User: What chemical problem does a binder face at this site on the bAvd-like domain-containing protein from the Parcubacteria group?

The target: MARYDHTPIFQKAYILTVNVYKATSNFKREYKYTLGEKTKLLCNDLLDLIVVVNSAENKLELLEKLNNKLETLRIHLRLAFDLKAISRGQLGELNRQIEEIGRQIGGWQKWAHR

The starting minibinder: DDDAEMFELFANPKNNRALQKFFREFLKELQELLAKADDDDDDADDEADFQAFKAKFDRDFKKLMKKLRKNQ

Expert: It must cover aromatic and aliphatic side chains on a mostly helical surface while accommodating the charged and polar groups among them. All structures and binding effects here are computed, not measured, and may be mistaken.

User: What happens with p.Ala4Glu and p.Met6Gln in the binder's first helix?

Expert: Predicted binding is improved, and both changes are kept. Neither old residue has a steady partner. Glu4 lies against target Trp111 and forms a salt bridge with target Arg114, while Gln6 meets target Pro8 and hydrogen-bonds to the backbone of target Ile9. Binder Phe7 also gains target Gly107 and Trp111. Either change could be responsible.

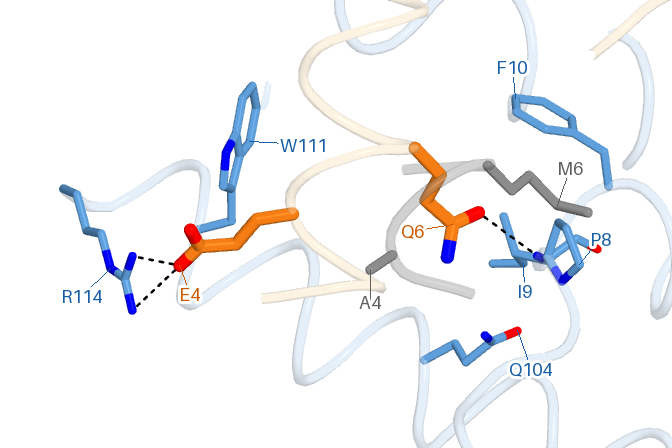
Changes p.Ala4Glu and p.Met6Gln near target Pro8, Ile9, Trp111 and Arg114, with old side chains gray, new ones orange and target residues blue. Each close-up shows one of several predicted models, with close polar atoms joined by dashes; a bond that most other predictions lack is treated as absent in the text.

User: And p.Ala55Glu, in the third helix?

Expert: Predicted binding is essentially unchanged, so Ala55 stays. Neither side chain engages the target steadily, although binder Phe23 picks up target Asp48.

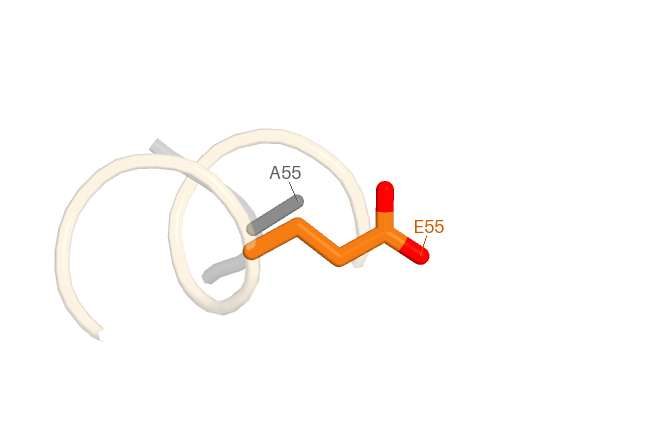
Change p.Ala55Glu, with no target residue close enough to draw.

User: What about p.Glu47Asp in that helix?

Expert: The model finds this mutant about as likely to bind, and Glu47 remains. Both acids pair with target Lys22, suggesting that the salt bridge tolerates either length.

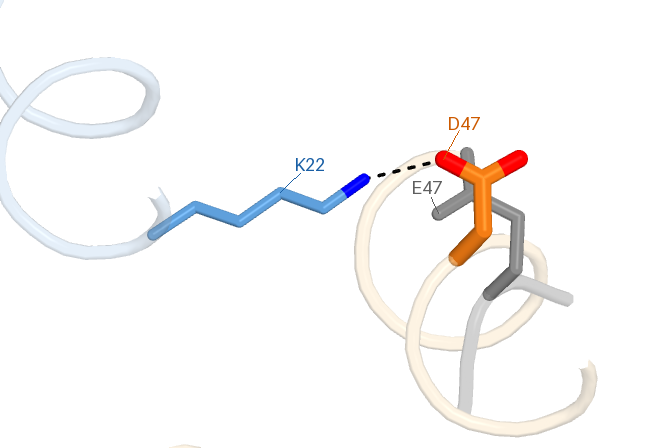
Change p.Glu47Asp beside target Lys22.

User: Further along, what does p.Phe61Trp do?

Expert: It is predicted to boost binding and joins the best design so far. Phe61 rests on target Phe10 and Gln11, whereas the larger tryptophan meets target Pro8 in a shifted pose. Binder Asp2 gains packing with target His6, binder Ala11 reaches target Trp111, and binder Leu19 trades target Phe10 and Val51 for Asn54. The benefit may come from this wider rearrangement.

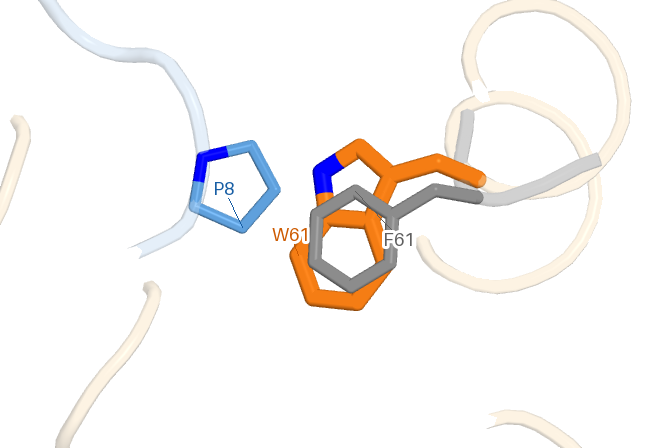
Change p.Phe61Trp beside target Pro8, with the old binder overlaid on the new pose.

User: How does p.Phe26Gln fare in the second helix?

Expert: Predicted binding is greatly reduced, so Phe26 stays. Its ring contacts target Phe10, while glutamine sits against target Tyr14. The binder shifts, and its Leu27 loses target Phe10 and Leu47. A polar amide probably substitutes poorly for a ring on this hydrophobic patch.

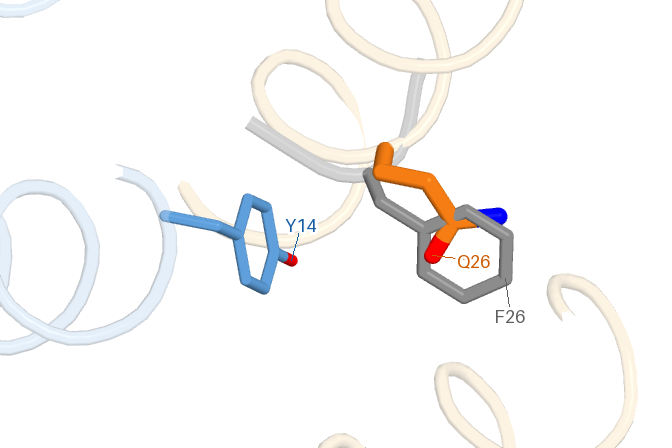
Change p.Phe26Gln beside target Tyr14, with the old binder overlaid on the new pose.

User: Suppose the first helix takes p.Glu8Lys and p.Phe10Ile?

Expert: That mutant is far less likely to bind, by the model, and is dropped. Beforehand, binder Glu8 touches target Trp111, and binder Phe10 touches target Asn54 and Trp108. The mutant cannot be placed reliably, so its contacts are unknown. Charge reversal, loss of the ring, or both could matter.

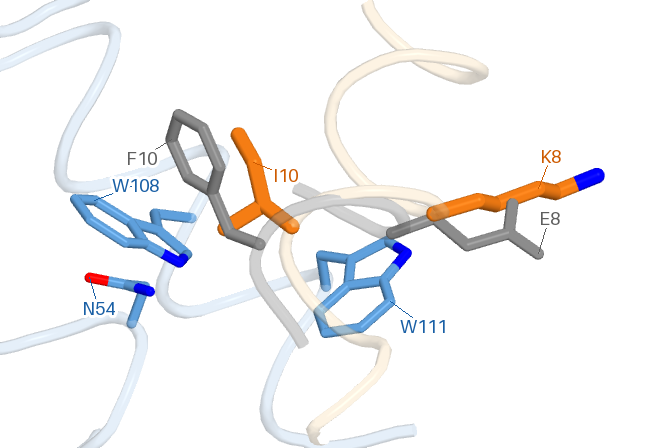
Changes p.Glu8Lys and p.Phe10Ile laid onto the earlier pose, near target Asn54, Trp108 and Trp111.

User: What of p.Asp3Asn, near the start of that helix?

Expert: It is predicted to diminish binding, and Asp3 is retained. Aspartate grazes target Asp5, His6 and Gln104; asparagine brushes only the last. The pose moves, separating binder Phe10 from target Trp108 and binder Phe26 from target Phe10. Such faint local contacts do not explain the result well.

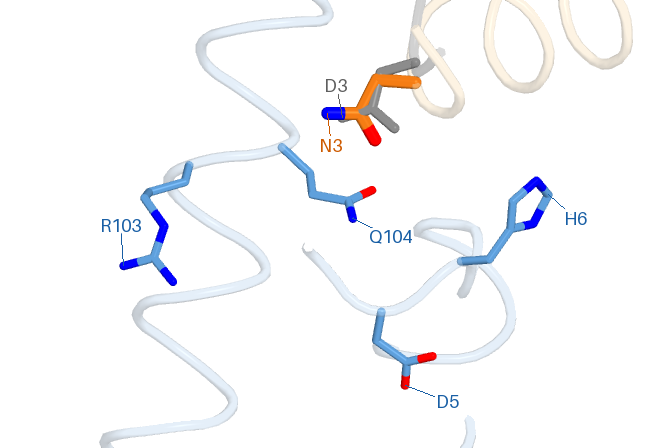
Change p.Asp3Asn near target Asp5, His6, Arg103 and Gln104.

User: And p.Glu4Arg with p.Phe57Tyr?

Expert: Predicted binding falls sharply, and neither is kept. Glu4 originally leans on target Trp111, while third-helix Phe57 nestles among target Pro8, Phe10, Gln11 and Tyr14. No dependable pose emerges afterward. Arginine might repel target Arg114, or the added hydroxyl might fit badly, but the effects cannot be separated.

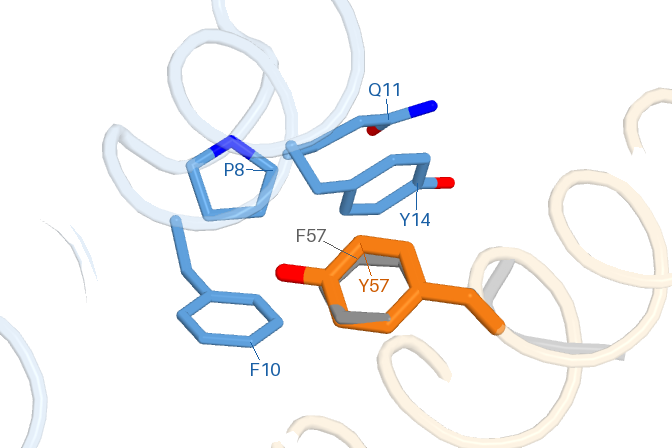
Change p.Phe57Tyr laid onto the earlier pose, near target Pro8, Phe10, Gln11 and Tyr14.

User: What follows from p.Asp3Ser and p.Asn16Gln?

Expert: The model makes binding much less likely, so both are discarded. Asp3 has only glancing contacts, and second-helix Asn16 rests against target Ser55. The mutant's placement is uncertain. Removing the charge at position 3 may contribute, as with asparagine, but the longer amide at 16 could too.

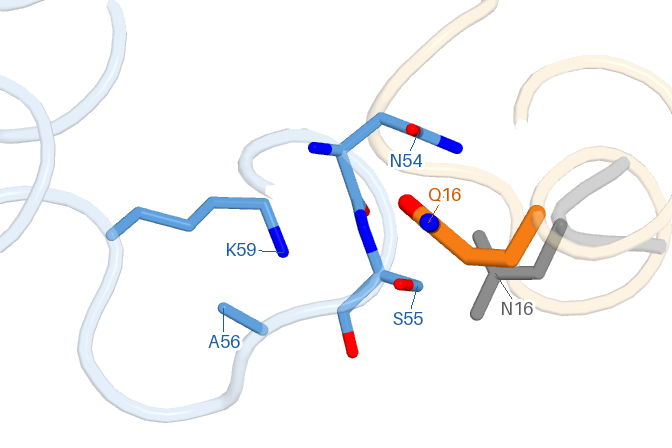
Change p.Asn16Gln laid onto the earlier pose, near target Asn54, Ser55, Ala56 and Lys59.

User: How about p.Gln6Asp?

Expert: Predicted binding is strongly reduced, and Gln6 stays. Aspartate loses the hydrogen bond to target Ile9's backbone and only skims target Pro8. As the pose shifts, binder Asp2 leaves target His6 and binder Phe7 leaves target Gly107. Glutamine's reach and neutral amide probably help seat this helix.

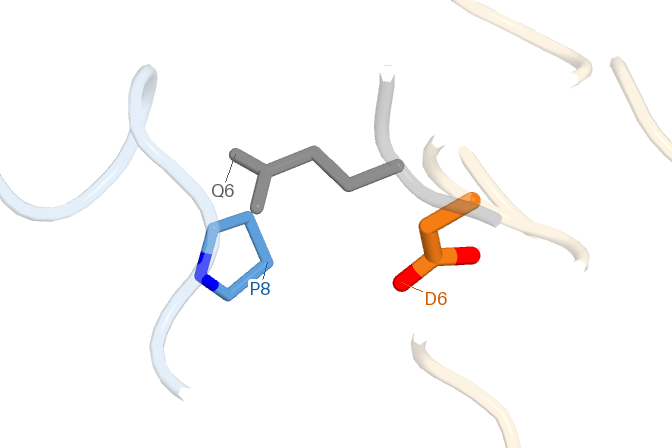
Change p.Gln6Asp beside target Pro8, with the old binder overlaid on the new pose.

User: What does p.Asp2Glu do in the same helix?

Expert: It reduces predicted binding and is set aside. Glutamate still touches target His6 but lacks aspartate's hydrogen bond to it. That may cost something in this design, even though binder Gln20 gains hydrogen bonds to target Ser55 and the backbone of target Val51.

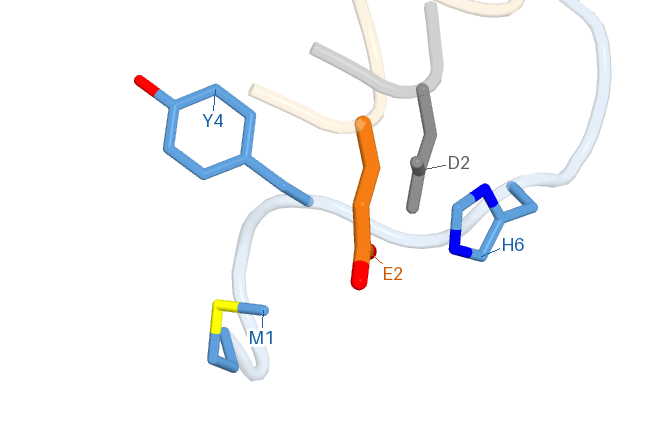
Change p.Asp2Glu near target Met1, Tyr4 and His6.

User: And p.Leu34Glu, in the second helix?

Expert: Predicted binding is greatly improved, making this the best design so far. Leucine contacts target Val18 and Tyr21. Glutamate keeps the tyrosine contact and adds a salt bridge to target Lys40, plausibly suiting a spot where nonpolar surface meets positive charge. The pose also shifts, bringing hydrogen bonds from binder Phe7's backbone to target Asn54 and from binder Glu8 to target Trp111.

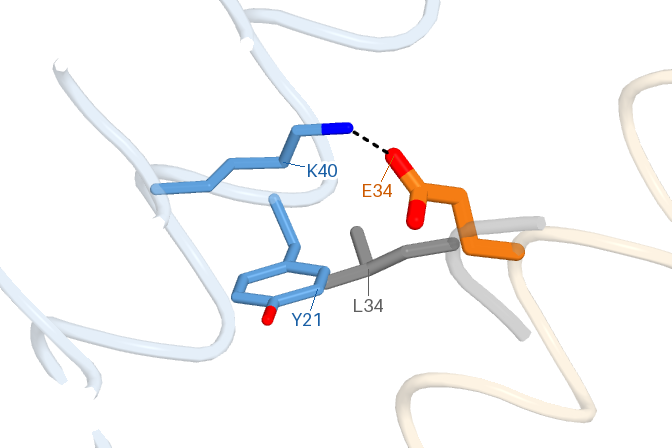
Change p.Leu34Glu near target Tyr21 and Lys40, with the old binder overlaid on the new pose.

User: On that design, what about p.Asp2Glu with p.Ala55Glu?

Expert: Predicted binding holds about level, and neither is adopted. Glu2 loses the hydrogen bond and scarcely reaches target His6, while position 55 still lacks a steady partner. That bond therefore seems dispensable in this mutant.

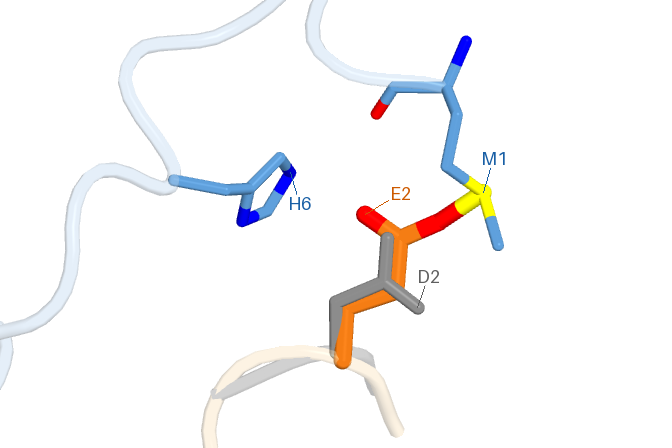
Change p.Asp2Glu near target Met1 and His6.

User: How does p.Glu47Asp fare in this background?

Expert: The model sees little difference in binding, so Glu47 stays. Aspartate again preserves the salt bridge to target Lys22, this time also nestling against it.

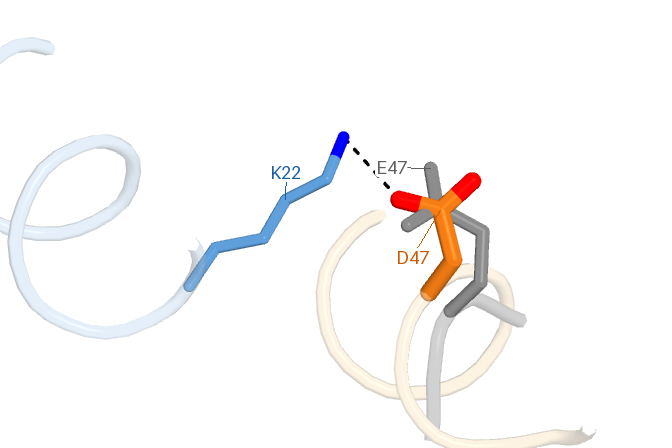
Change p.Glu47Asp next to target Lys22.

User: And p.Ala55Glu alone?

Expert: Predicted binding is effectively unchanged, and alanine remains. Binder Asp58 gains a hydrogen bond to target Gln11, but neither residue at 55 makes lasting contact.

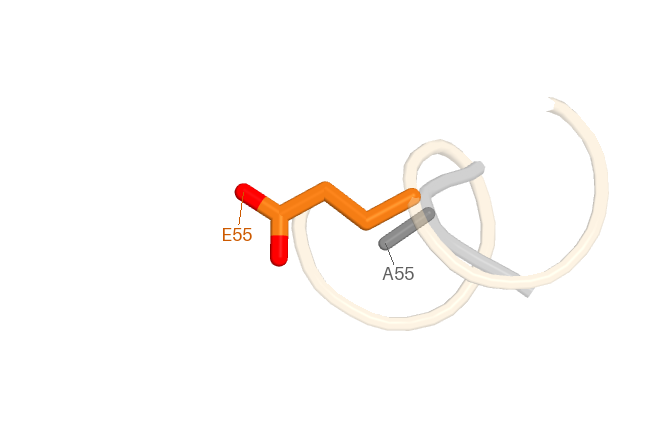
Change p.Ala55Glu, with no target residue within drawing range.

User: What happens with p.Asp2Glu and p.Glu4Val?

Expert: This mutant is about equally likely to bind, by the model, and is not carried forward. Glu2 touches target His6 without the hydrogen bond. Val4 covers target Trp111 as glutamate does, although binder Glu8 loses its hydrogen bond to that ring. Position 4 apparently can manage without an acid here.

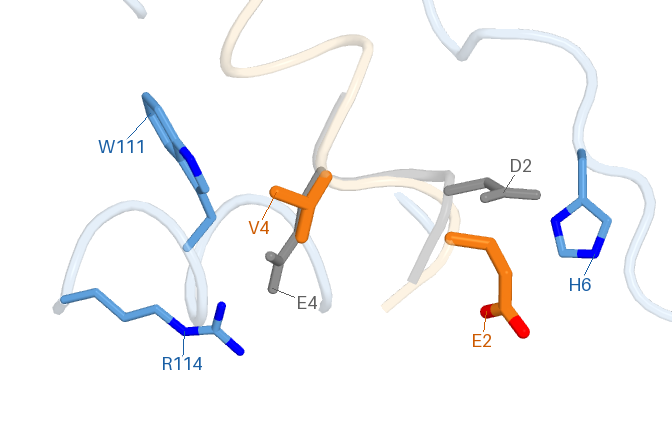
Changes p.Asp2Glu and p.Glu4Val near target His6, Trp111 and Arg114.

User: What about p.Phe22His, in the second helix?

Expert: It is predicted to diminish binding severely, so Phe22 stays. Phenylalanine lies against target Tyr14, whereas histidine meets target Phe10. Binder Phe23 loses target Tyr14 and Val51, and binder Phe10 trades target Phe10 for Asn54. The smaller, more polar ring probably unsettles this aromatic cluster.

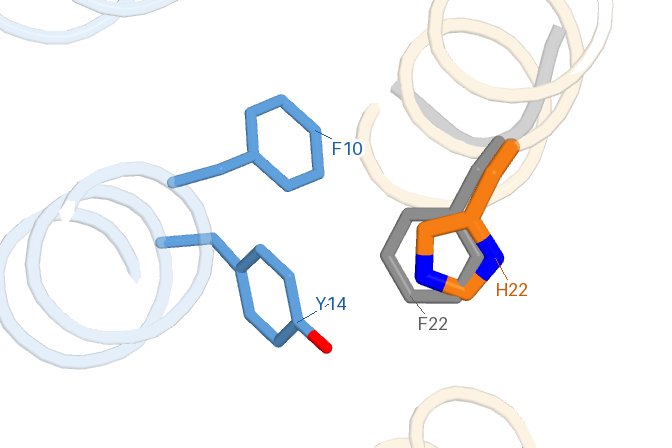
Change p.Phe22His near target Phe10 and Tyr14.

User: Which design is best overall?

Expert: The one carrying p.Ala4Glu, p.Met6Gln, p.Leu34Glu and p.Phe61Trp. Its predicted binding is far better than the starting design's, and its interface is modelled with confidence.

Its sequence: DDDEEQFELFANPKNNRALQKFFREFLKELQELEAKADDDDDDADDEADFQAFKAKFDRDWKKLMKKLRKNQ

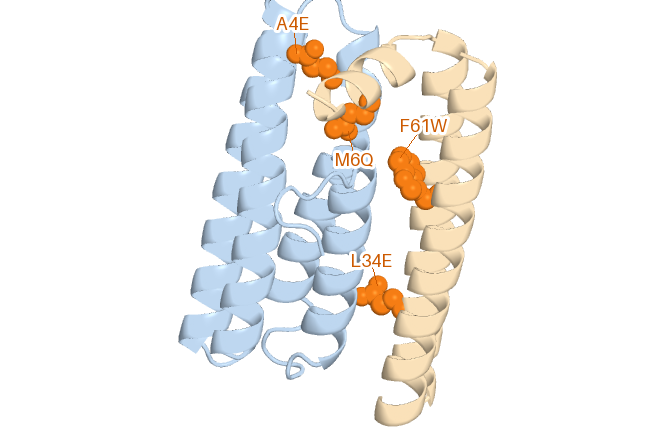
The whole final complex, with the target pale blue, the binder pale orange and side chains that differ from the start as orange spheres.

User: So what does this target want from a binder?

Expert: The predictions favor a hydrophobic center, with binder Phe22, Phe23 and Phe26 covering the patch around target Phe10, Tyr14 and Leu47. Binder Phe7 covers target Trp108 and Trp111, though neither it nor Phe23 is varied here. At binder position 61, tryptophan is favored over phenylalanine; it ends up against target Pro8, Phe10 and Tyr14, hydrogen-bonded to target Gln11.

Around that center, they favor binder Gln6 reaching target Ile9's backbone, binder Glu34 facing target Lys40, and either acid at binder position 47 facing target Lys22. Aspartate is the safer choice at binder positions 2 and 3, although the preference at 2 depends on context. Position 55 accepts alanine or glutamate.

They argue against polar replacements for binder Phe22 or Phe26, and against a short acid at position 6. The pairs p.Glu8Lys with p.Phe10Ile, p.Glu4Arg with p.Phe57Tyr, and p.Asp3Ser with p.Asn16Gln are also disfavored, with the blame within each unresolved.